Nanobody substitutions against a NadR/Ttd14 AAA domain

The surface this nanobody covers is built from several helices and their neighbouring loops. It combines a patch of aromatic and methionine side chains with basic residues and a glutamate-rich loop, and it belongs to a NadR/Ttd14 AAA domain-containing protein from Alphaproteobacteria.

The target sequence is: MIMHADNLFIITGGPGAGKTTLLEAASAAGIRVGQEAARAIIQSQTAIDGPAVHWRDKALFAELMLDRDIQTFQALSASSEAALNDRGIPDLVAYARMFPLAYDAHFRRAAELYRYNPIVFFAPPWREIFVTDAERIEGWEHAVSVYAPMRDVYAELGYRIVELPKVPVAERLAFVRDVIANA

The starting nanobody is: ELQLVESGGGLVQAGGSLTVSCAASGRTISNDSMAWSRQAPGKERELVAGISFVGITNYADTVKGRFTISRDNAKNTLYLQMNSLKPEDTAMYYCAASNYYFGDGSLGKTYWGQGTQVTVSG

Predicted starting complex, target first:
């Protein structure tokens, strides 16, 4: 029983590629935005000194992300109004490939069961806005190296990759709106 | 809880070489991105070299070609080989380990060691 949410478009990509700025602009313009599961889970777990965070228990973290992503999918698919999702269930398939877990078959089953709009927006590596500092120790070459595996997961799942242009956020948002309007 | 302990610092003449090490305990570091940062007196801490959990390295422009970061997951240890040292390399060198969700620094944790002093004279 495959669930289709043709109104729900994923925006994803690697670090430092301007995804957050774009999603903030979309929200300010009145577009519904599904919140990234990871941030919410880290906040709630940190408040209770819980183990389900990326740096403590990656398997438990992934399970919470999957459940929250399914809930977000169901909530946003309940209407026909277009929405942007900040990452999605296929990103968890990519996560499980990067960090081998004892059991990971259900991430792929979920990605096959819960189907977003076939168009997925990818924020490509973008050198001019990429920043490193004492807190972000993974450099530019790492950001480039994780982009292709993420794209490969989406392609394997049958999504059509649309790379966001490397332009100011207002133009990026206009691009996204145009693609959504012609979908 | 992850603990990081640096060693191998000391006094070295300009043009010389030195290797600093960072021993990790409490858990394995095989899934961490690791780095060396340094702080000279009166200056901000700066990233010197990084190695991601998949083995991709990066270097500050000021050390590129002279410094080599490496890790030995079996020994749970990070290394920094420093060649052609300059007085400007004098600093406290800190080992760092980070676990950032898809590289987002706001969605992660960084662990720091206490540092090891490197002093380059001449």
């Amino acid at each position: 029983m495959i669930m289709h949410a043709d109104n729900l478009f994923i925006i994803t990509g690697g670090p430092g590629a301007g995804k957050t700025t774009l999603l903030e602009a979309a929200s300010a313009a009145g577009i519904r935005v599904g919140q990234e599961a990871a941030r919410a889970i880290i906040q709630s777990q940190t408040a209770i000194d819980g183990p389900a965070v990326h740096w403590r228990d990656k398997a438990l973290f992934a399970e919470l992300m999957l459940d929250r992503d399914i809930q977000t999918f169901q909530a946003l698919s309940a209407s026909s109004e277009a929405a942007l999702n900040d990452r999605g269930i296929p990103d968890l398939v990519a996560y499980a490939r990067m960090f081998p877990l004892a059991y990971d078959a259900h991430f792929r089953r979920a990605a096959e069961l819960y189907r977003y709009n076939p168009i997925v927006f990818f924020a490509p590596p973008w050198r001019e806005i990429f920043v490193t500092d004492a807190e972000r120790i993974e450099g530019w070459e790492h950001a480039v190296s994780v982009y292709a595996p993420m794209r490969d997961v989406y392609a394997e799942l049958g999504y059509r990759i649309v790379e966001l242009p490397k332009v100011p956020v207002a133009e990026r948002l206009a691009f996204v709106r145009d693609v959504i309007a012609n979908a | 809880e992850l603990q990081l302990v640096e060693s191998g610092g000391g006094l070295v003449q300009a043009g010389g070489s030195l290797t600093v090490s960072c021993a990790a305990s409490g858990r394995t570091i095989s899934n961490d991105s690791m780095a060396w940062s340094r702080q000279a007196p009166g200056k901000e801490r700066e990233l010197v070299a990084g190695i991601s959990f998949v083995g991709i390295t990066n270097y500050a422009d000021t050390v590129k070609g002279r410094f080599t970061i490496s890790r030995d997951n079996a020994k749970n240890t990070l290394y920094l080989q420093m060649n052609s040292l300059k007085p400007e390399d004098t600093a406290m060198y800190y080992c760092a380990a980070s676990n950032y969700y898809f590289g987002d620094g706001s969605l992660g944790k960084t662990y720091w060691g206490q540092g090891t002093q490197v002093t380059v004279s001449g």

Numbering runs sequentially along each chain, without an antibody numbering scheme. All structures and binding changes here are computed predictions, unconfirmed by measurement.

At the start, the binder's CDR1 meets target Phe99, Ile137 and Glu138, its CDR2 gathers around target His142, and its CDR3 reaches target residues including Arg39, His54 and Tyr95. Each variant is compared with the working design, the best so far, which is initially the starting nanobody.

What happens when G103S gives a CDR3 glycine a small polar side chain? Predicted binding is stronger. Binder Gly103 only grazes the target, whereas serine rests against target Pro15, hydrogen bonds to Glu138 and His142, and uses its backbone to bond to Arg136. These additions plausibly outweigh the packing lost between binder Leu47 and target Ile137, and between binder Asn58 and target Gly139. G103S enters the working design.

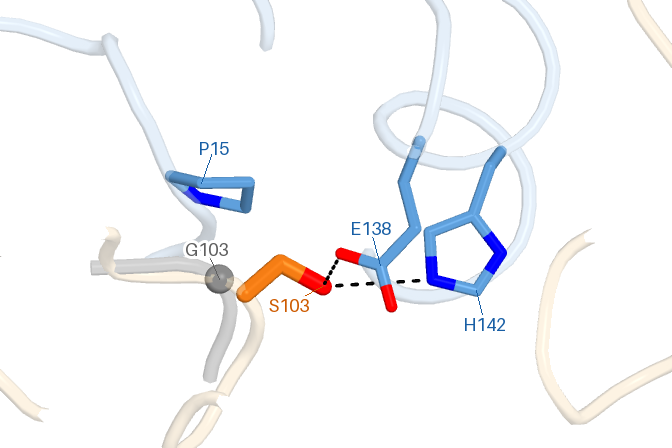
G103S beside target Pro15, Glu138 and His142, with the old side chain in gray, the new one in orange and target residues in blue. Each close-up shows one of several predicted models, with close polar atoms joined by dashes; the discussion ignores those that don't recur across predictions.

How does a larger aromatic ring fare in CDR3, with Y101W? Predicted affinity is lower. Binder Tyr101 lies against target Ala38, His54, Phe61, Met65, Arg87 and Tyr95. Tryptophan keeps much of this but loses Met65 and Arg87, suggesting that the site suits the shape of tyrosine better. Tyr101 stays.

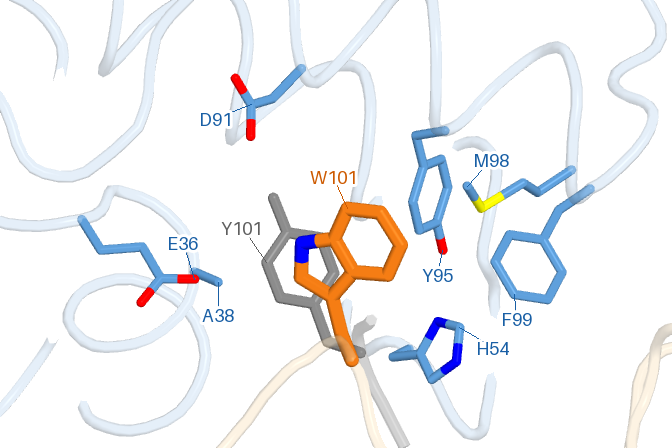
Y101W with target residues including Ala38, His54 and Tyr95.

What about N99A/F102L, which shrinks the side chains at both of these CDR3 positions? Predicted binding is far weaker. In the working design, binder Asn99 hydrogen bonds to target His54 and Lys58, while binder Phe102 sits among target Arg87, Asp91, Tyr95, Met98 and Met150. The variant cannot be placed reliably on the target, so there are no new contacts to read, and neither substitution can be singled out. Both are dropped.

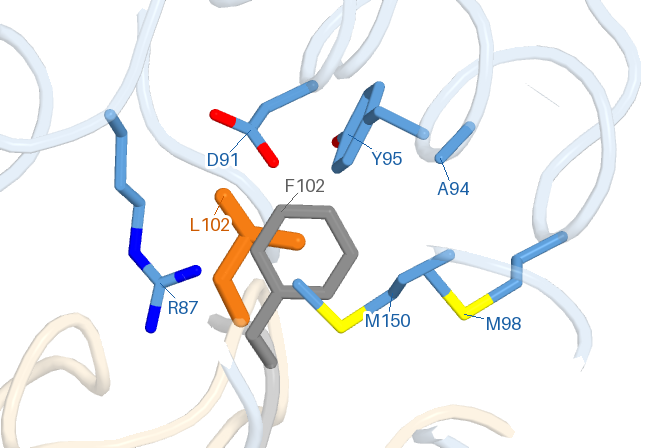
The F102L site with target Arg87, Asp91, Ala94, Tyr95, Met98 and Met150.

Suppose V54R/Y100A adds a charge to CDR2 and takes a ring from CDR3: what follows? The pair is predicted to diminish binding. Binder Val54 lightly brushes target His142 and Ser145, and arginine makes similarly faint contact with Met98. Binder Ala100 retains the backbone hydrogen bond to target His54 but gives up the tyrosine's packing and hydrogen bond with Glu135. Binder Ser52 also loses its bond to target His142. This variant alone cannot say which substitution is responsible, and the working design is unchanged.

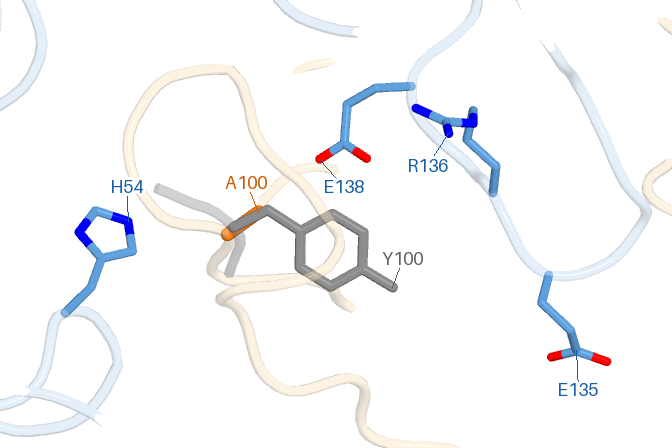
The Y100A site with target His54, Glu135, Arg136 and Glu138.

What does an acidic residue do in CDR1, through S33D? Predicted affinity is much lower. Binder Ser33 nestles against target Ile137 and Glu138 and hydrogen bonds to the latter. Aspartate leaves both for target His142, which in turn loses its contacts with binder Ser52. A likely reading is that a carboxylate is unwelcome beside Glu138 and competes for its neighbour's partner. Serine is retained.

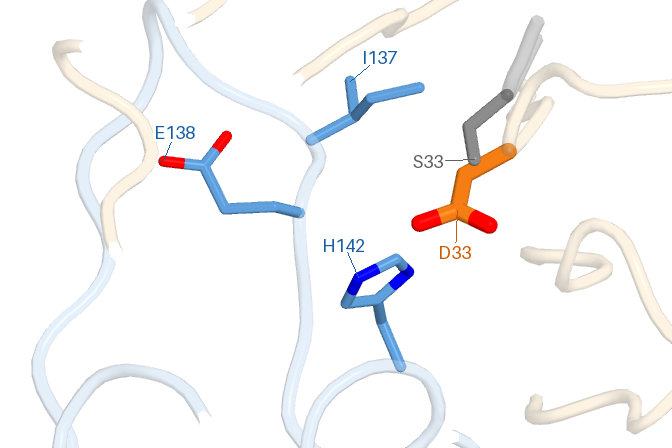
S33D with target Ile137, Glu138 and His142.

How does N58Y/F102L play out, adding a ring in CDR2 and removing one in CDR3? It is predicted to diminish binding greatly. Beforehand, binder Asn58 hydrogen bonds to the backbone of target Ile137, and binder Phe102 occupies the patch around target Tyr95 and Met98. No trustworthy arrangement of the complex emerges afterward, so contacts cannot divide the blame. The pair is set aside.

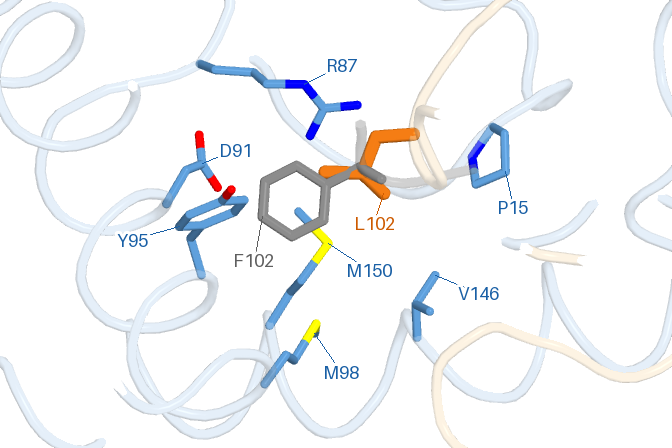
The F102L site with target residues including Arg87, Tyr95, Met98 and Met150.

What if R27L/T110I makes the edge of the interface more hydrophobic? Predicted binding is much weaker. Binder position 27, in CDR1, only skims target Trp55 with either side chain. In CDR3, Ile110 presses against target Glu135 more closely than threonine does, while binder Tyr100 loses its hold on that residue. Target Lys58 loses its hydrogen bond with binder Asn99 and forms a salt bridge with binder Asp32. The rearranged polar contacts may be the cost, though neither substitution is isolated. Neither is kept.

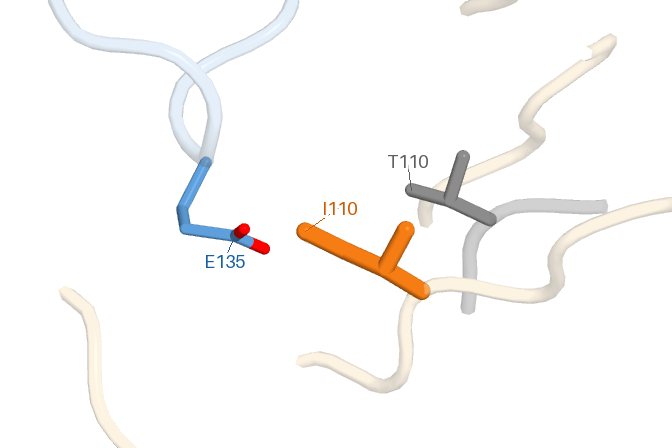
The T110I site with target Glu135.

What does Y100A do by itself? Predicted affinity is higher. Binder Tyr100 hydrogen bonds to target His54 through its backbone and engages Glu135 as well, whereas alanine keeps only a faint touch on His54. Elsewhere, binder Leu47 regains target Ile137, and binder Asn58 settles against target Gly139 and bonds to its backbone. Removing the ring may let the nanobody sit better on that loop. Y100A joins the working design, and the result points to V54R as the liability in the earlier pair.

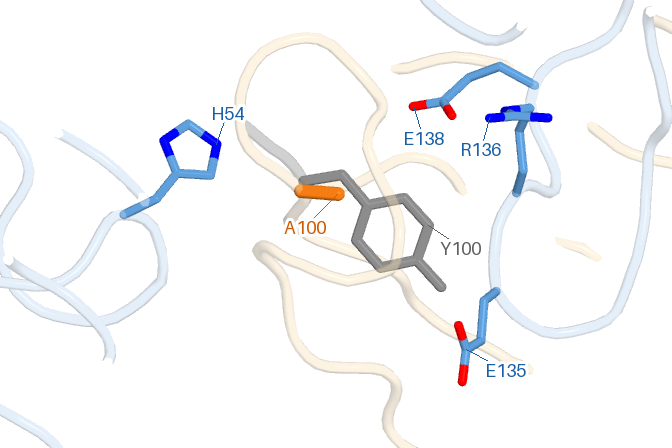
Y100A with target His54, Glu135, Arg136 and Glu138.

And N99A on its own, next door in CDR3? Predicted binding is far weaker. Alanine still contacts target Trp55, but it cannot make the asparagine's hydrogen bonds to His54 and Lys58, and binder Tyr101 also loses touch with His54. Taking a partner from these polar target residues without supplying another is the probable penalty. The working design keeps Asn99.

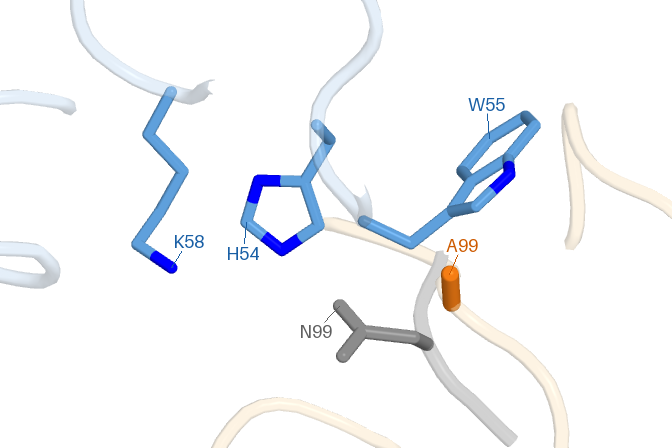
N99A with target His54, Trp55 and Lys58.

How does Y101W behave now that its neighbour at position 100 is alanine? Predicted affinity is much lower. Of the tyrosine's target partners, tryptophan keeps only Tyr95, and it moves toward Met98 and Phe99. Binder Phe102 loses Met98 at the same time, which suggests that the larger ring intrudes on its territory. Tyrosine remains.

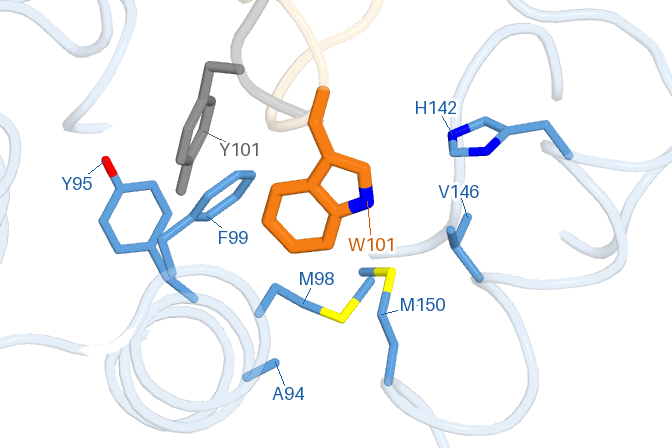
Y101W with target residues including Tyr95, Met98 and Phe99.

What comes of F102L with no accompanying substitution? It is predicted to diminish binding sharply. Binder Phe102 spans target Arg87, Asp91, Tyr95, Met98 and Met150, and with leucine the modelled placement is too uncertain to describe. Leucine is hydrophobic too, so the reach and flat face of the ring probably matter. This substitution could by itself account for the losses in both earlier pairs containing it, and it is discarded.

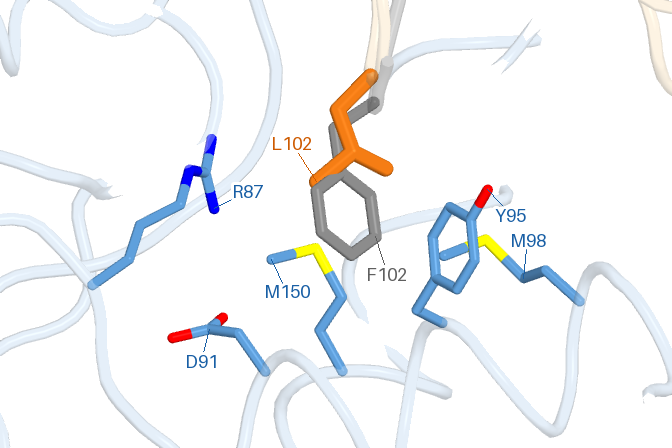
F102L with target Arg87, Asp91, Tyr95, Met98 and Met150.

What is the effect of G50N, at the base of CDR2? Predicted binding is far weaker. Binder Gly50 just reaches target Ile137, and the asparagine variant yields no dependable picture of the complex. There may be no room for this side chain so near the target loop, but no new contacts are available to check that idea. Glycine stays.

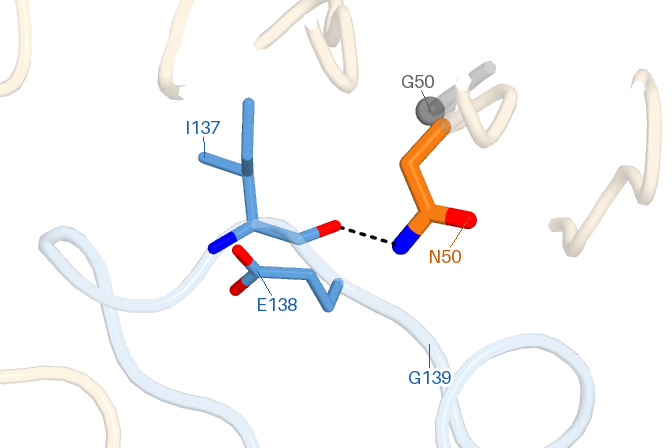
G50N with target Ile137, Glu138 and Gly139.

Where does Y101W/G105P lead, combining the larger ring with a proline in CDR3? Predicted affinity is far lower. Binder Trp101 holds only target Met65 and Tyr95 from the tyrosine's set. Binder position 105 stays marginal, near target Glu135 as glycine and Arg136 as proline. Hydrogen bonds vanish from binder Asn58 to target Gly139 and from binder Asn99 to target His54 and Lys58. Tryptophan is already costly alone, so the proline's share is unknown, and neither is adopted.

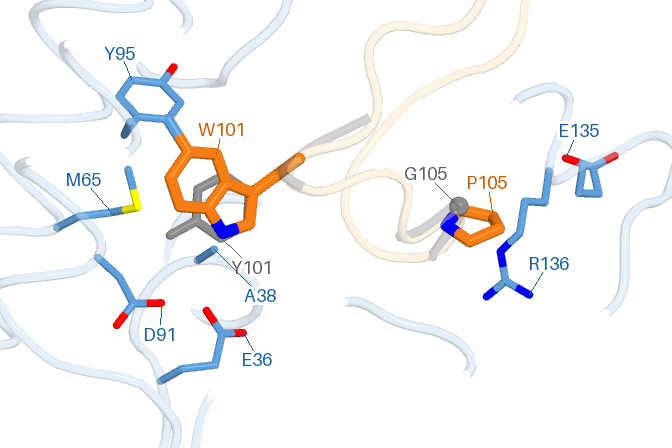
Y101W/G105P with target residues including Met65, Tyr95, Glu135 and Arg136.

What happens when CDR1 and CDR3 change together in N31T/N99A? The pair is predicted to boost binding. As before, binder Ala99 touches target Trp55 and forfeits the bonds to His54 and Lys58, and binder Tyr101 loses His54. But binder Thr31 keeps the contact that Asn31 makes with target Phe99 and adds a hydrogen bond to Lys58. Since N99A alone does much worse on this same working design, N31T makes the difference, probably by giving the lysine a new partner. Its effect without N99A is untested. Both are carried forward.

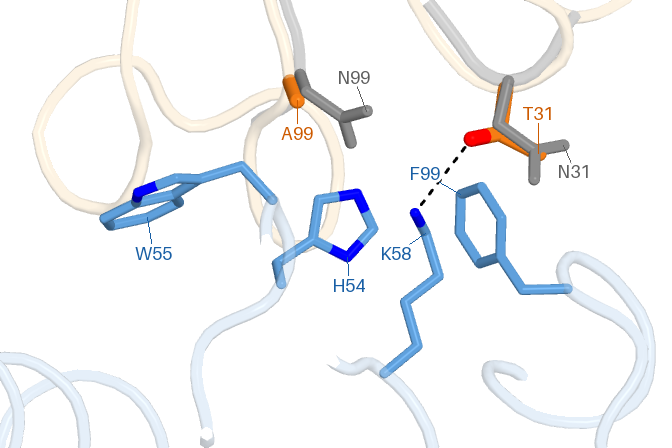
N31T/N99A with target His54, Trp55, Lys58 and Phe99.

How does F102L fare in this new setting? Predicted binding is much weaker. Binder Phe102 here contacts target Arg87, Asp91, Ala94, Tyr95, Met98 and Met150, while leucine reaches only the methionines. Binder Tyr101 also loses target Arg87, and binder Ser103 its bond to target His142. Gains elsewhere, such as binder Phe53 meeting target Met98, apparently do not compensate. The ring seems both to fill its site and to steady its neighbours, and Phe102 is kept.

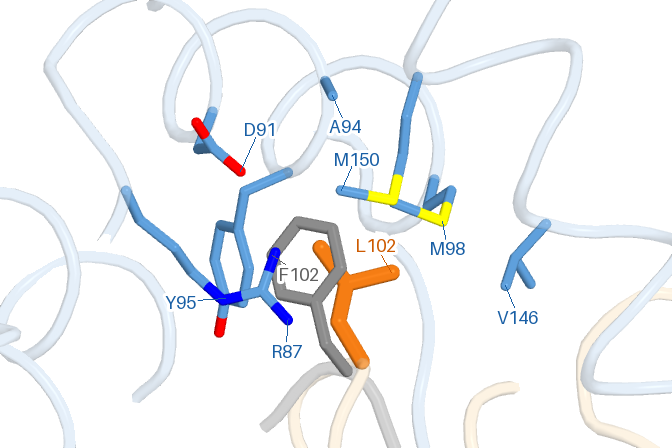
F102L with target residues including Arg87, Asp91, Ala94, Tyr95, Met98 and Met150.

The best design overall carries N31T/N99A/Y100A/G103S. Its predicted binding is far stronger than that of the starting nanobody, and its interface is modelled with confidence.

Its sequence is: ELQLVESGGGLVQAGGSLTVSCAASGRTISTDSMAWSRQAPGKERELVAGISFVGITNYADTVKGRFTISRDNAKNTLYLQMNSLKPEDTAMYYCAASAAYFSDGSLGKTYWGQGTQVTVSG

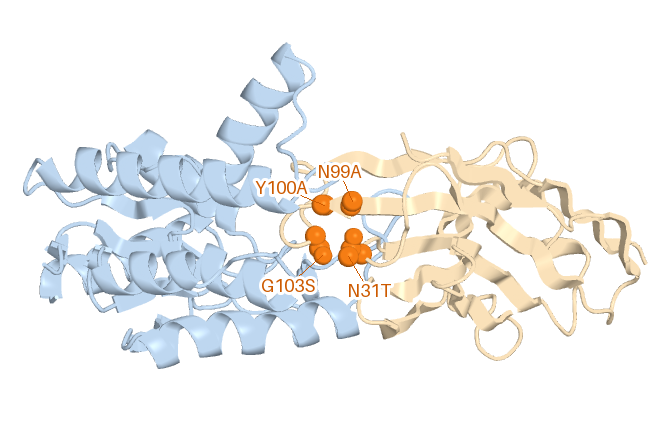
The whole final complex, with the target in pale blue, the binder in pale orange and the side chains of N31T/N99A/Y100A/G103S as orange spheres.

So what does this target want from a binder? The predictions favor an aromatic core in CDR3, with binder Tyr101 against target Phe61, Met65, Arg87 and Tyr95, and binder Phe102 in the adjoining site around Met98 and Met150. Around that core they favor small hydroxyl side chains on the binder: Ser103 bonding to target Glu138 and His142, Ser33 to target Glu138, and Thr31 to target Lys58. Alanine suits binder position 100, and it is favored at 99 only alongside Thr31, where the lysine still has a partner.

The predictions argue against tryptophan at binder position 101, leucine at 102, aspartate at 33 and asparagine in place of Gly50. Arginine at 54 and the R27L/T110I pair also look unfavorable, though they are seen only in combination. The favored binder keeps its rings matched to their sites and meets the nearby polar residues with short hydrogen-bonding side chains.